# Interface changes in a minibinder against a Clostridiaceae calycin-like protein

Target, a calycin-like domain-containing protein from Clostridiaceae: MNKKAIISVISKQKGYEDDIIEVVTPGKFYKKDGKYYVVYEETELSGMEGTTTILKVENDEFTLSRKGTINSKMSFKKNGTDHILYSTPQGSLSFSMDIIKVKVDLNDQGGNIYSNYNLNVADGQSISTELNVNVKIIEDINNSIN

Starting design, a 70-residue minibinder: GRRRLRLIFQPADGSDPKTVDIDIDKDKPTATIRVTSSDGKSAEKEIPRKKAAADLPSIIAPILELVDQL

Folding the sequences together gives this model.
């Protein structure tokens, strides 16, 4: 089952909650092998134009992958940790990531994906971020007939 | 308040790492990104503060532009 959706992505940093960027873009929402997939193209607004973002959701966990002009993969598991590499043809930036909270409220009709995580940077500082992804269904996409 | 962040950019060509400094001040409409190479050459630019404060991946493109200037 494939559906056309409107994907809304909001990211907020602790201490700078008034400085948010909401990206609203068309995307795809589908289920395969018991897992939900949310797929959308990044735009100039996110600074990642030419990149496809894929969220793979299973139970109360998800991965966020970026492929294209920027390549990265982030794993979101409650109390998990990860090493994140943002890779481009010119070079890379790396961070460690600590997951504070993951909440998935998603079904065949769309819903919400939430995480609160810390990114640890070179000077021992930490950036705390809240990520909200909303999936709003607008129509079914038929893969075999129509 | 003010936030000063330091990141390390590793060039793909194997040259020395570059230092990325980001200065964010709630009282200013822009944030400053500065990239400095190991020989002391630097380039900087301003971006909208909310972009720098809201989403760390959104600063990657400005960093790459500055790297290209060095």
């Amino acid at each position: 089952m494939n559906k056309k959706a409107i994907i809304s992505v909001i990211s907020k940093q602790k201490g700078y909650e008034d400085d948010i960027i909401e990206v609203v873009t068309p995307g795809k929402f589908y289920k395969k092998d018991g897992k939900y997939y949310v797929v959308y193209e990044e735009t100039e607004l996110s600074g990642m134009e030419g990149t496809t973002t894929i969220l793979k959701v299973e139970n109360d966990e998800f991965t966020l992958s970026r492929k294209g002009t920027i390549n990265s993969k982030m794993s979101f598991k409650k109390n998990g940790t990860d090493h994140i590499l943002y890779s481009t043809p010119q070079g890379s930036l790396s961070f460690s990531m600590d997951i504070i909270k993951v909440k998935v409220d998603l079904n065949d009709q769309g819903g919400n994906i939430y995480s609160n995580y810390n990114l640890n940077v070179a000077d021992g500082q930490s950036i705390s971020t809240e990520l909200n992804v909303n999936v709003k269904i607008i129509e079914d996409i038929n893969n075999s007939i129509n | 308040g003010r936030r000063r962040l330091r990141l390390i950019f590793q060039p793909a060509d194997g040259s020395d790492p570059k230092t990325v400094d980001i200065d964010i001040d709630k009282d200013k409409p822009t944030a400053t990104i500065r990239v400095t190479s190991s020989d002391g050459k630097s380039a900087e630019k301003e971006i909208p503060r909310k972009k720098a404060a809201a989403d760390l991946p959104s600063i990657i493109a400005p960093i790459l532009e500055l790297v290209d200037q060095l």

All structures and binding effects described here were computed by structure prediction, not measured at the bench.

Binder strand 1 formed backbone hydrogen bonds with target S92 and A122, while its L5, L7 and F9 lay along a hydrophobic surface that included target L93, F95, V121 and I127. Binder helix 2 covered part of this surface and extended over target M48, I70, Y86 and T88. Binder helix 1, together with R3, I24 and K26, faced target Q13 and the loop carrying Y16, D19 and I21. Each mutant was built on the running best and compared with it.

## Helix 2 and the target's Y16 loop

For the K26E/I60P mutant, predicted affinity declined. Binder K26 had hydrogen-bonded to the backbone of target G15 and rested against Y16, whereas E26 only grazed Y16. Binder P60 still met target I70 and Y86, but proline lacks a backbone NH and may have strained the helix at this position. Either change could have been responsible, and neither was kept.

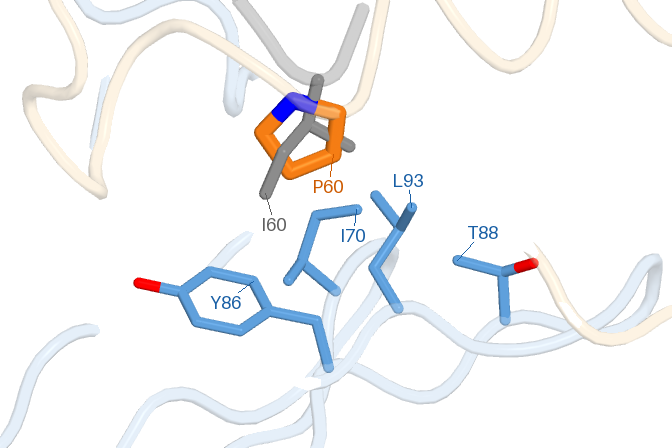
I60P is shown with the old side chain in gray, the new one in orange, and target I70, Y86, T88 and L93 in blue. Each close-up shows one of several predicted models, with close polar atoms joined by dashes; some don't hold up in repeat predictions, and the text doesn't count them.

When K51R/P57A/A61P was put into the binder, predicted affinity for the target rose. Binder K51 had scarcely reached target E44, while the longer R51 hydrogen-bonded to the backbone of target G47. Binder A57 preserved the proline's contacts with target M48 and Y86, and binder P61 settled against target I70, where alanine had made no steady contact. The added contacts plausibly helped, although their contributions could not be separated. All three changes were carried forward.

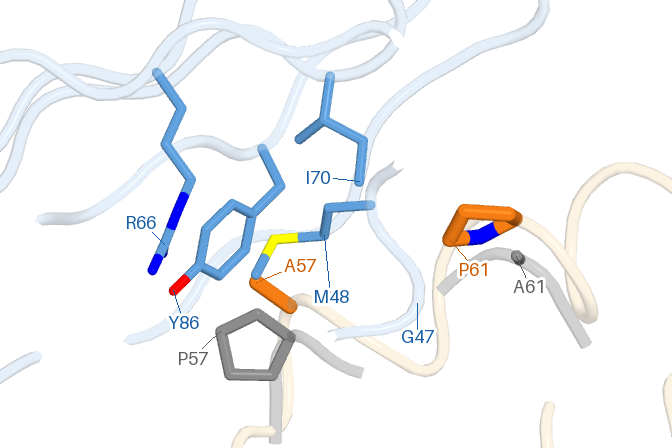
P57A and A61P are shown with target G47, M48, R66, I70 and Y86.

The modeled complex suggested that F9Y/K26E/D55N loosened binding relative to the running best. Binder Y9 added hydrogen bonds to the backbone of target Q90 and G91. However, binder E26 again gave up the bond to target G15, and the neutral N55 could not sustain the salt bridge from binder D55 to target R66. These losses may have outweighed anything the tyrosine offered, and the mutant was discarded.

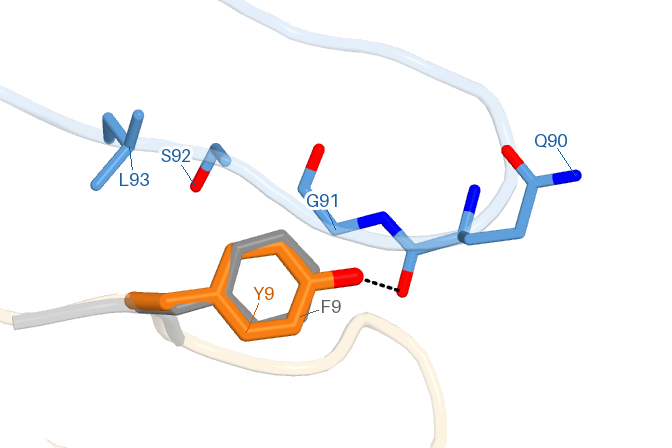
F9Y is shown with target Q90, G91, S92 and L93.

Predicted binding strength for the R2G mutant seemed level with the running best. Binder R2 had only brushed target Y16, and glycine made no lasting contact, so there was apparently little to lose. The change was not kept.

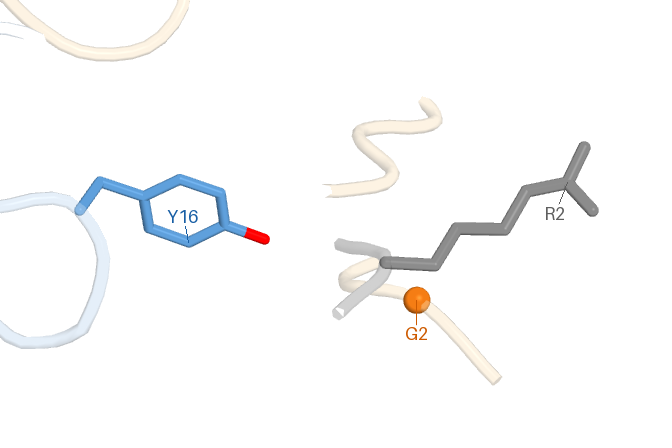
R2G is shown beside target Y16.

## The helical face, from target D19 to Y86

Bearing Q10R/K50F/L56Q, the binder was predicted to bind with about the same strength. Binder R10 retained the bond to target S92, which ran between backbones and needed no particular side chain. Binder F50 leaned on target I21 instead of D19. Binder Q56 kept target L119 but lost the leucine's contacts with F95 and I127. The changes may have been minor or may have offset one another, and none was retained.

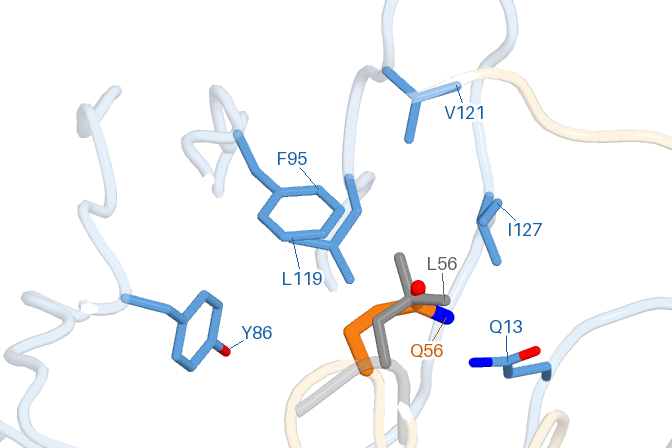
L56Q is shown with target Q13, Y86, F95, L119, V121 and I127.

R49L probably impaired binding, according to the prediction. Binder R49 had formed a salt bridge with target D19, whereas leucine still touched the aspartate but offered it no complementary charge. Because this change stood alone, the lost ion pair was the likely cause. R49 stayed.

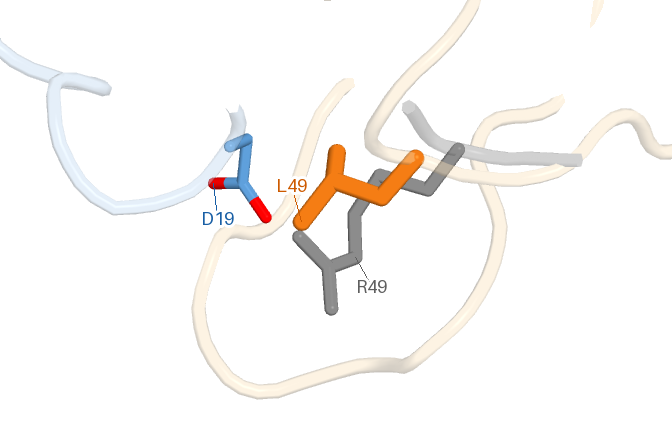
R49L is shown beside target D19.

For the K50R/A53L mutant, computed affinity held steady. Binder R50 traded target D19 for contact with I21 and a hydrogen bond to the E22 backbone. Binder L53 kept the alanine's partners and also reached target I21, which binder A54 no longer touched. Elsewhere, binder R6 gained a salt bridge with target D123. The extra contacts brought no evident benefit, and the running best stood.

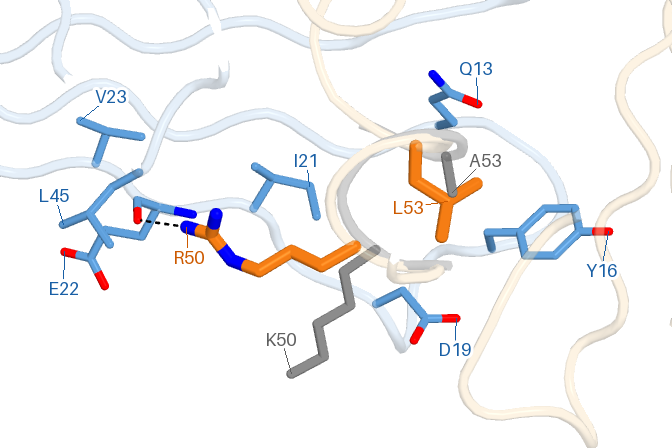
A53L and K50R are shown with target Q13, Y16, D19, I21 and E22.

When I60L was introduced, predicted affinity remained about the same. Both side chains lay against target Y86 and L93, but leucine exchanged target I70 for T88. This looked like an even trade between hydrophobic residues of equal size, and the change was not adopted.

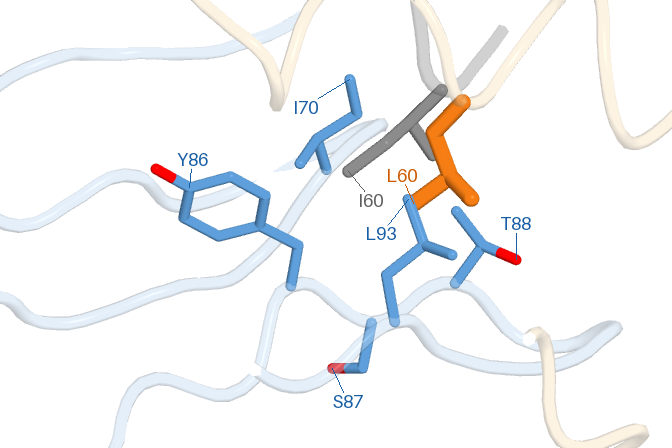
I60L is shown with target I70, Y86, S87, T88 and L93.

The modeled complex indicated that A53T tightened binding relative to the running best. Like alanine, binder T53 sat against target Y16 and D19, but it also hydrogen-bonded to D19, and its backbone now paired with that of target Q13. The backbone of binder A52 gained a bond to target Q13 as well. A small hydroxyl-bearing residue appeared to suit this partly polar site, where the bulkier leucine had shown no advantage. A53T was carried forward.

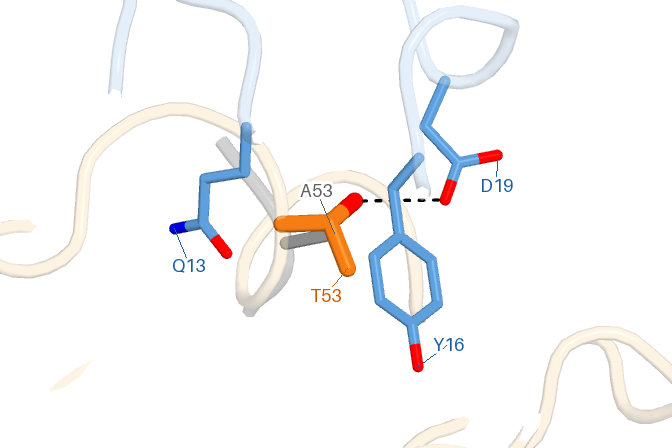
A53T is shown with target Q13, Y16 and D19.

Computed binding strength for P61L/L64E appeared similar to that of the running best. Binder L61 kept target I70 and added T69, while binder E64 remained against target T88 and Q90 and hydrogen-bonded to T88. The backbone pairing of binder T53 with target Q13 was lost, perhaps canceling these gains. Neither change was kept.

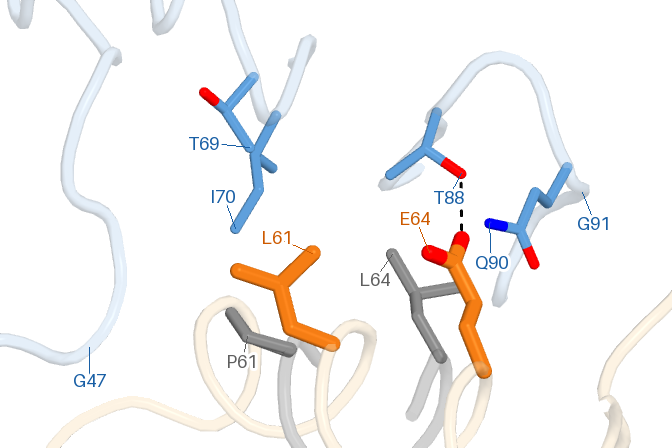
L64E and P61L are shown with target T69, I70, T88 and Q90.

With R6H/A57F, the binder was predicted to bind less strongly. Binder H6 stayed beside target D123, although its backbone bond moved from that residue to A122. Binder A57 had contacted target Y86, and F57 extended to target M74, F95 and L119 as well. Meanwhile, binder L56 lost target F95, and binder T53 lost its backbone pairing with target Q13. The large ring may have displaced its neighbors, but its effect was not isolated. Both changes were dropped.

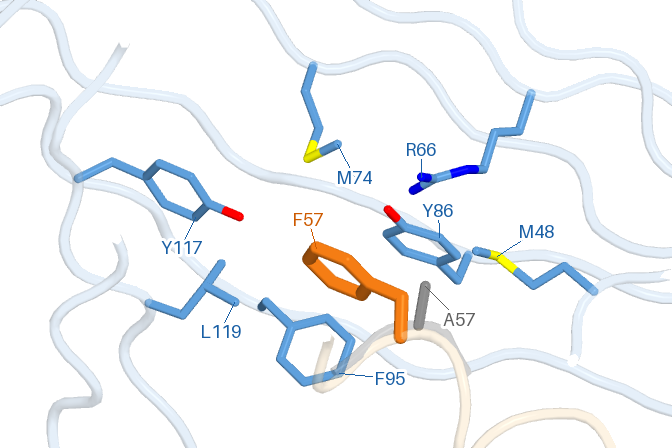
A57F is shown with target M74, Y86, F95 and L119 among the surrounding residues.

I24V/I60V probably improved binding, as judged from the model. Binder V24 retained contact with target Y16, and binder V60 retained target I70 and Y86 while releasing L93. The backbone of binder A54 gained a hydrogen bond to target Q13, whereas binder R3 lost bonds to target K14 and Y16. Shorter side chains may have allowed closer seating, but the contacts did not clearly explain the result. Both changes were carried forward.

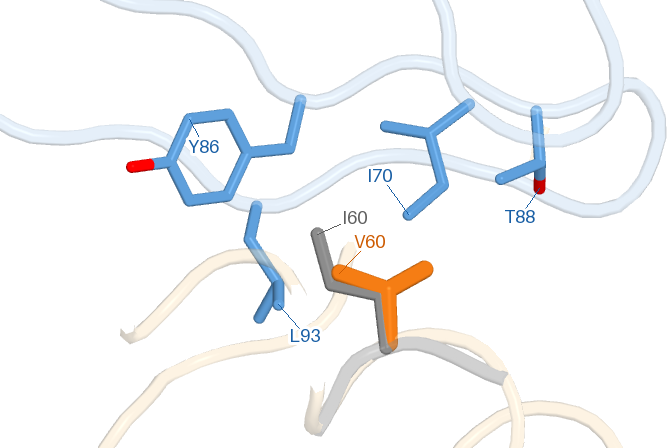
I60V is shown with target I70, Y86, T88 and L93.

## Strand 1 and helix 1

For the R2I/L5V mutant, predicted affinity was essentially unchanged. Binder I2, like the earlier glycine, had no stable partner. Binder V5 lost the leucine's contact with target Q125 but kept I127, which suggested that a smaller aliphatic residue sufficed. Neither change was retained.

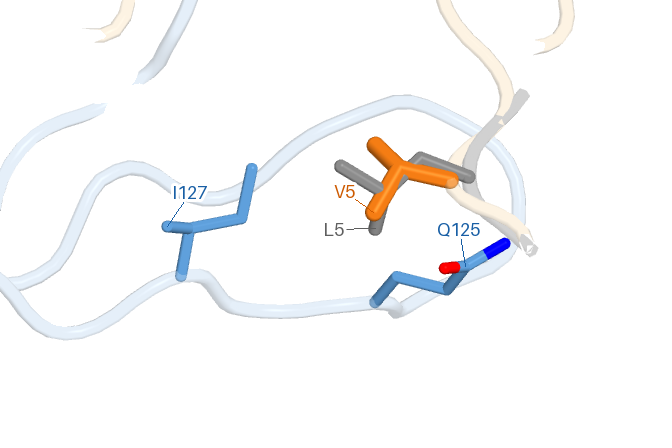
L5V is shown with target Q125 and I127.

When A54P was placed in the binder, predicted affinity fell sharply. The backbone of binder A54 had hydrogen-bonded to target Q13, whereas P54 lay against target S11 and made a backbone bond to Y117. Although new contacts formed elsewhere, binder V24 lost target Y16, and binder R4 and K26 lost their bonds to target Q125 and G15, respectively. Proline's ring and missing NH probably disrupted the fit of helix 1 and shifted the whole binder. The change was rejected.

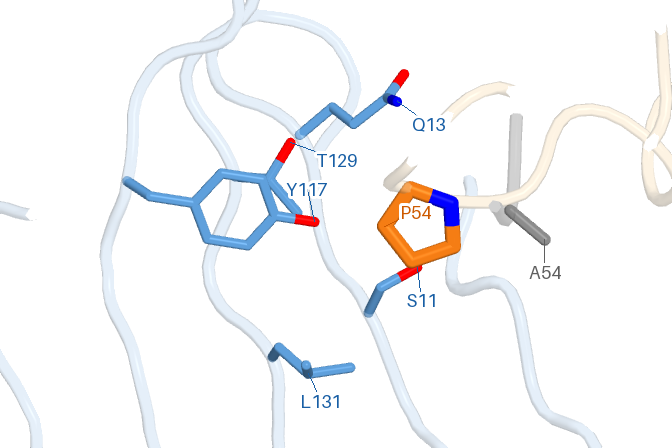
A54P is shown with the old binder laid onto the new pose, near target S11, Q13, Y117, T129 and L131.

The modeled complex suggested that K50M did not appreciably alter binding. Methionine lay against target D19 and I21 just as lysine had. Together with the phenylalanine and arginine mutants, this implied that binder position 50 did not require a positive charge. K50 remained.

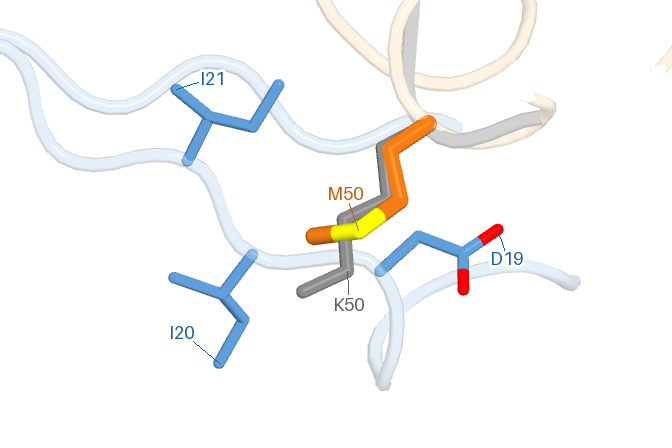
K50M is shown with target D19, I20 and I21.

Expected binding strength for I8F was on a par with the running best. Binder I8 had made only glancing contact with target S92, L93 and A122, and phenylalanine rested more fully on A122. Contact with so small a residue presumably buried little extra surface, and the change was not kept.

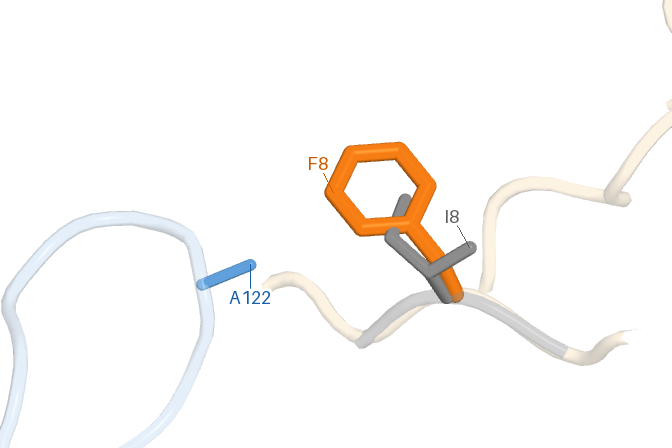
I8F is shown beside target A122.

## The whole interface

The best design overall carried I24V/K51R/A53T/P57A/I60V/A61P. It was predicted to bind far better than the starting design, and its interface was modeled with confidence.

Final design: GRRRLRLIFQPADGSDPKTVDIDVDKDKPTATIRVTSSDGKSAEKEIPRKRATADLASIVPPILELVDQL

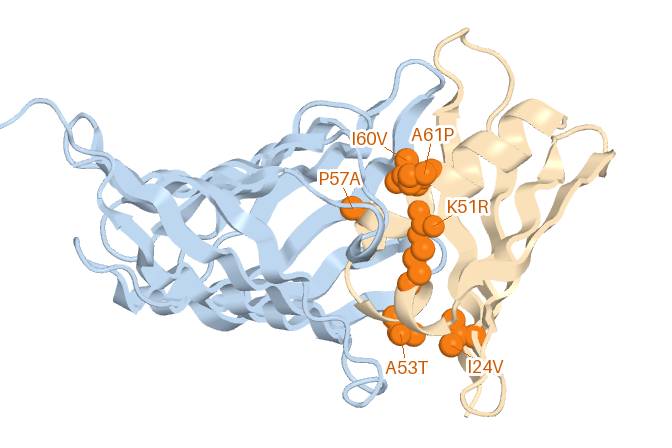
The final complex is shown with the target in pale blue, the binder in pale orange, and side chains that differ from the start as orange spheres.

The predictions favored a binder whose first strand paired with the backbone of target S92 and presented hydrophobic residues at positions 5, 7 and 9 to target L93, F95, V121 and I127. On helix 2, they favored compact nonpolar residues, A57, V60 and P61, over target I70 and Y86, although each arrived alongside other changes. Binder L56 and L64 completed this face, but both accepted polar replacements in combined mutants.

The clearest preferences lay on helix 1: a positive charge at binder position 49 and a small hydrogen-bonding side chain at 53, both directed at target D19, with alanine at 54 keeping the backbone bonded to target Q13. The favored design also linked binder K26 and R51 to the backbones of target G15 and G47, and binder D55 to target R66. Binder positions 2, 8 and 50 tolerated every replacement tried.

The predictions argued most strongly against proline at binder position 54, and also against leucine in place of R49. K26E, D55N and a bulky aromatic at 57 were disfavored with less certainty, since they appeared only in combination with other changes.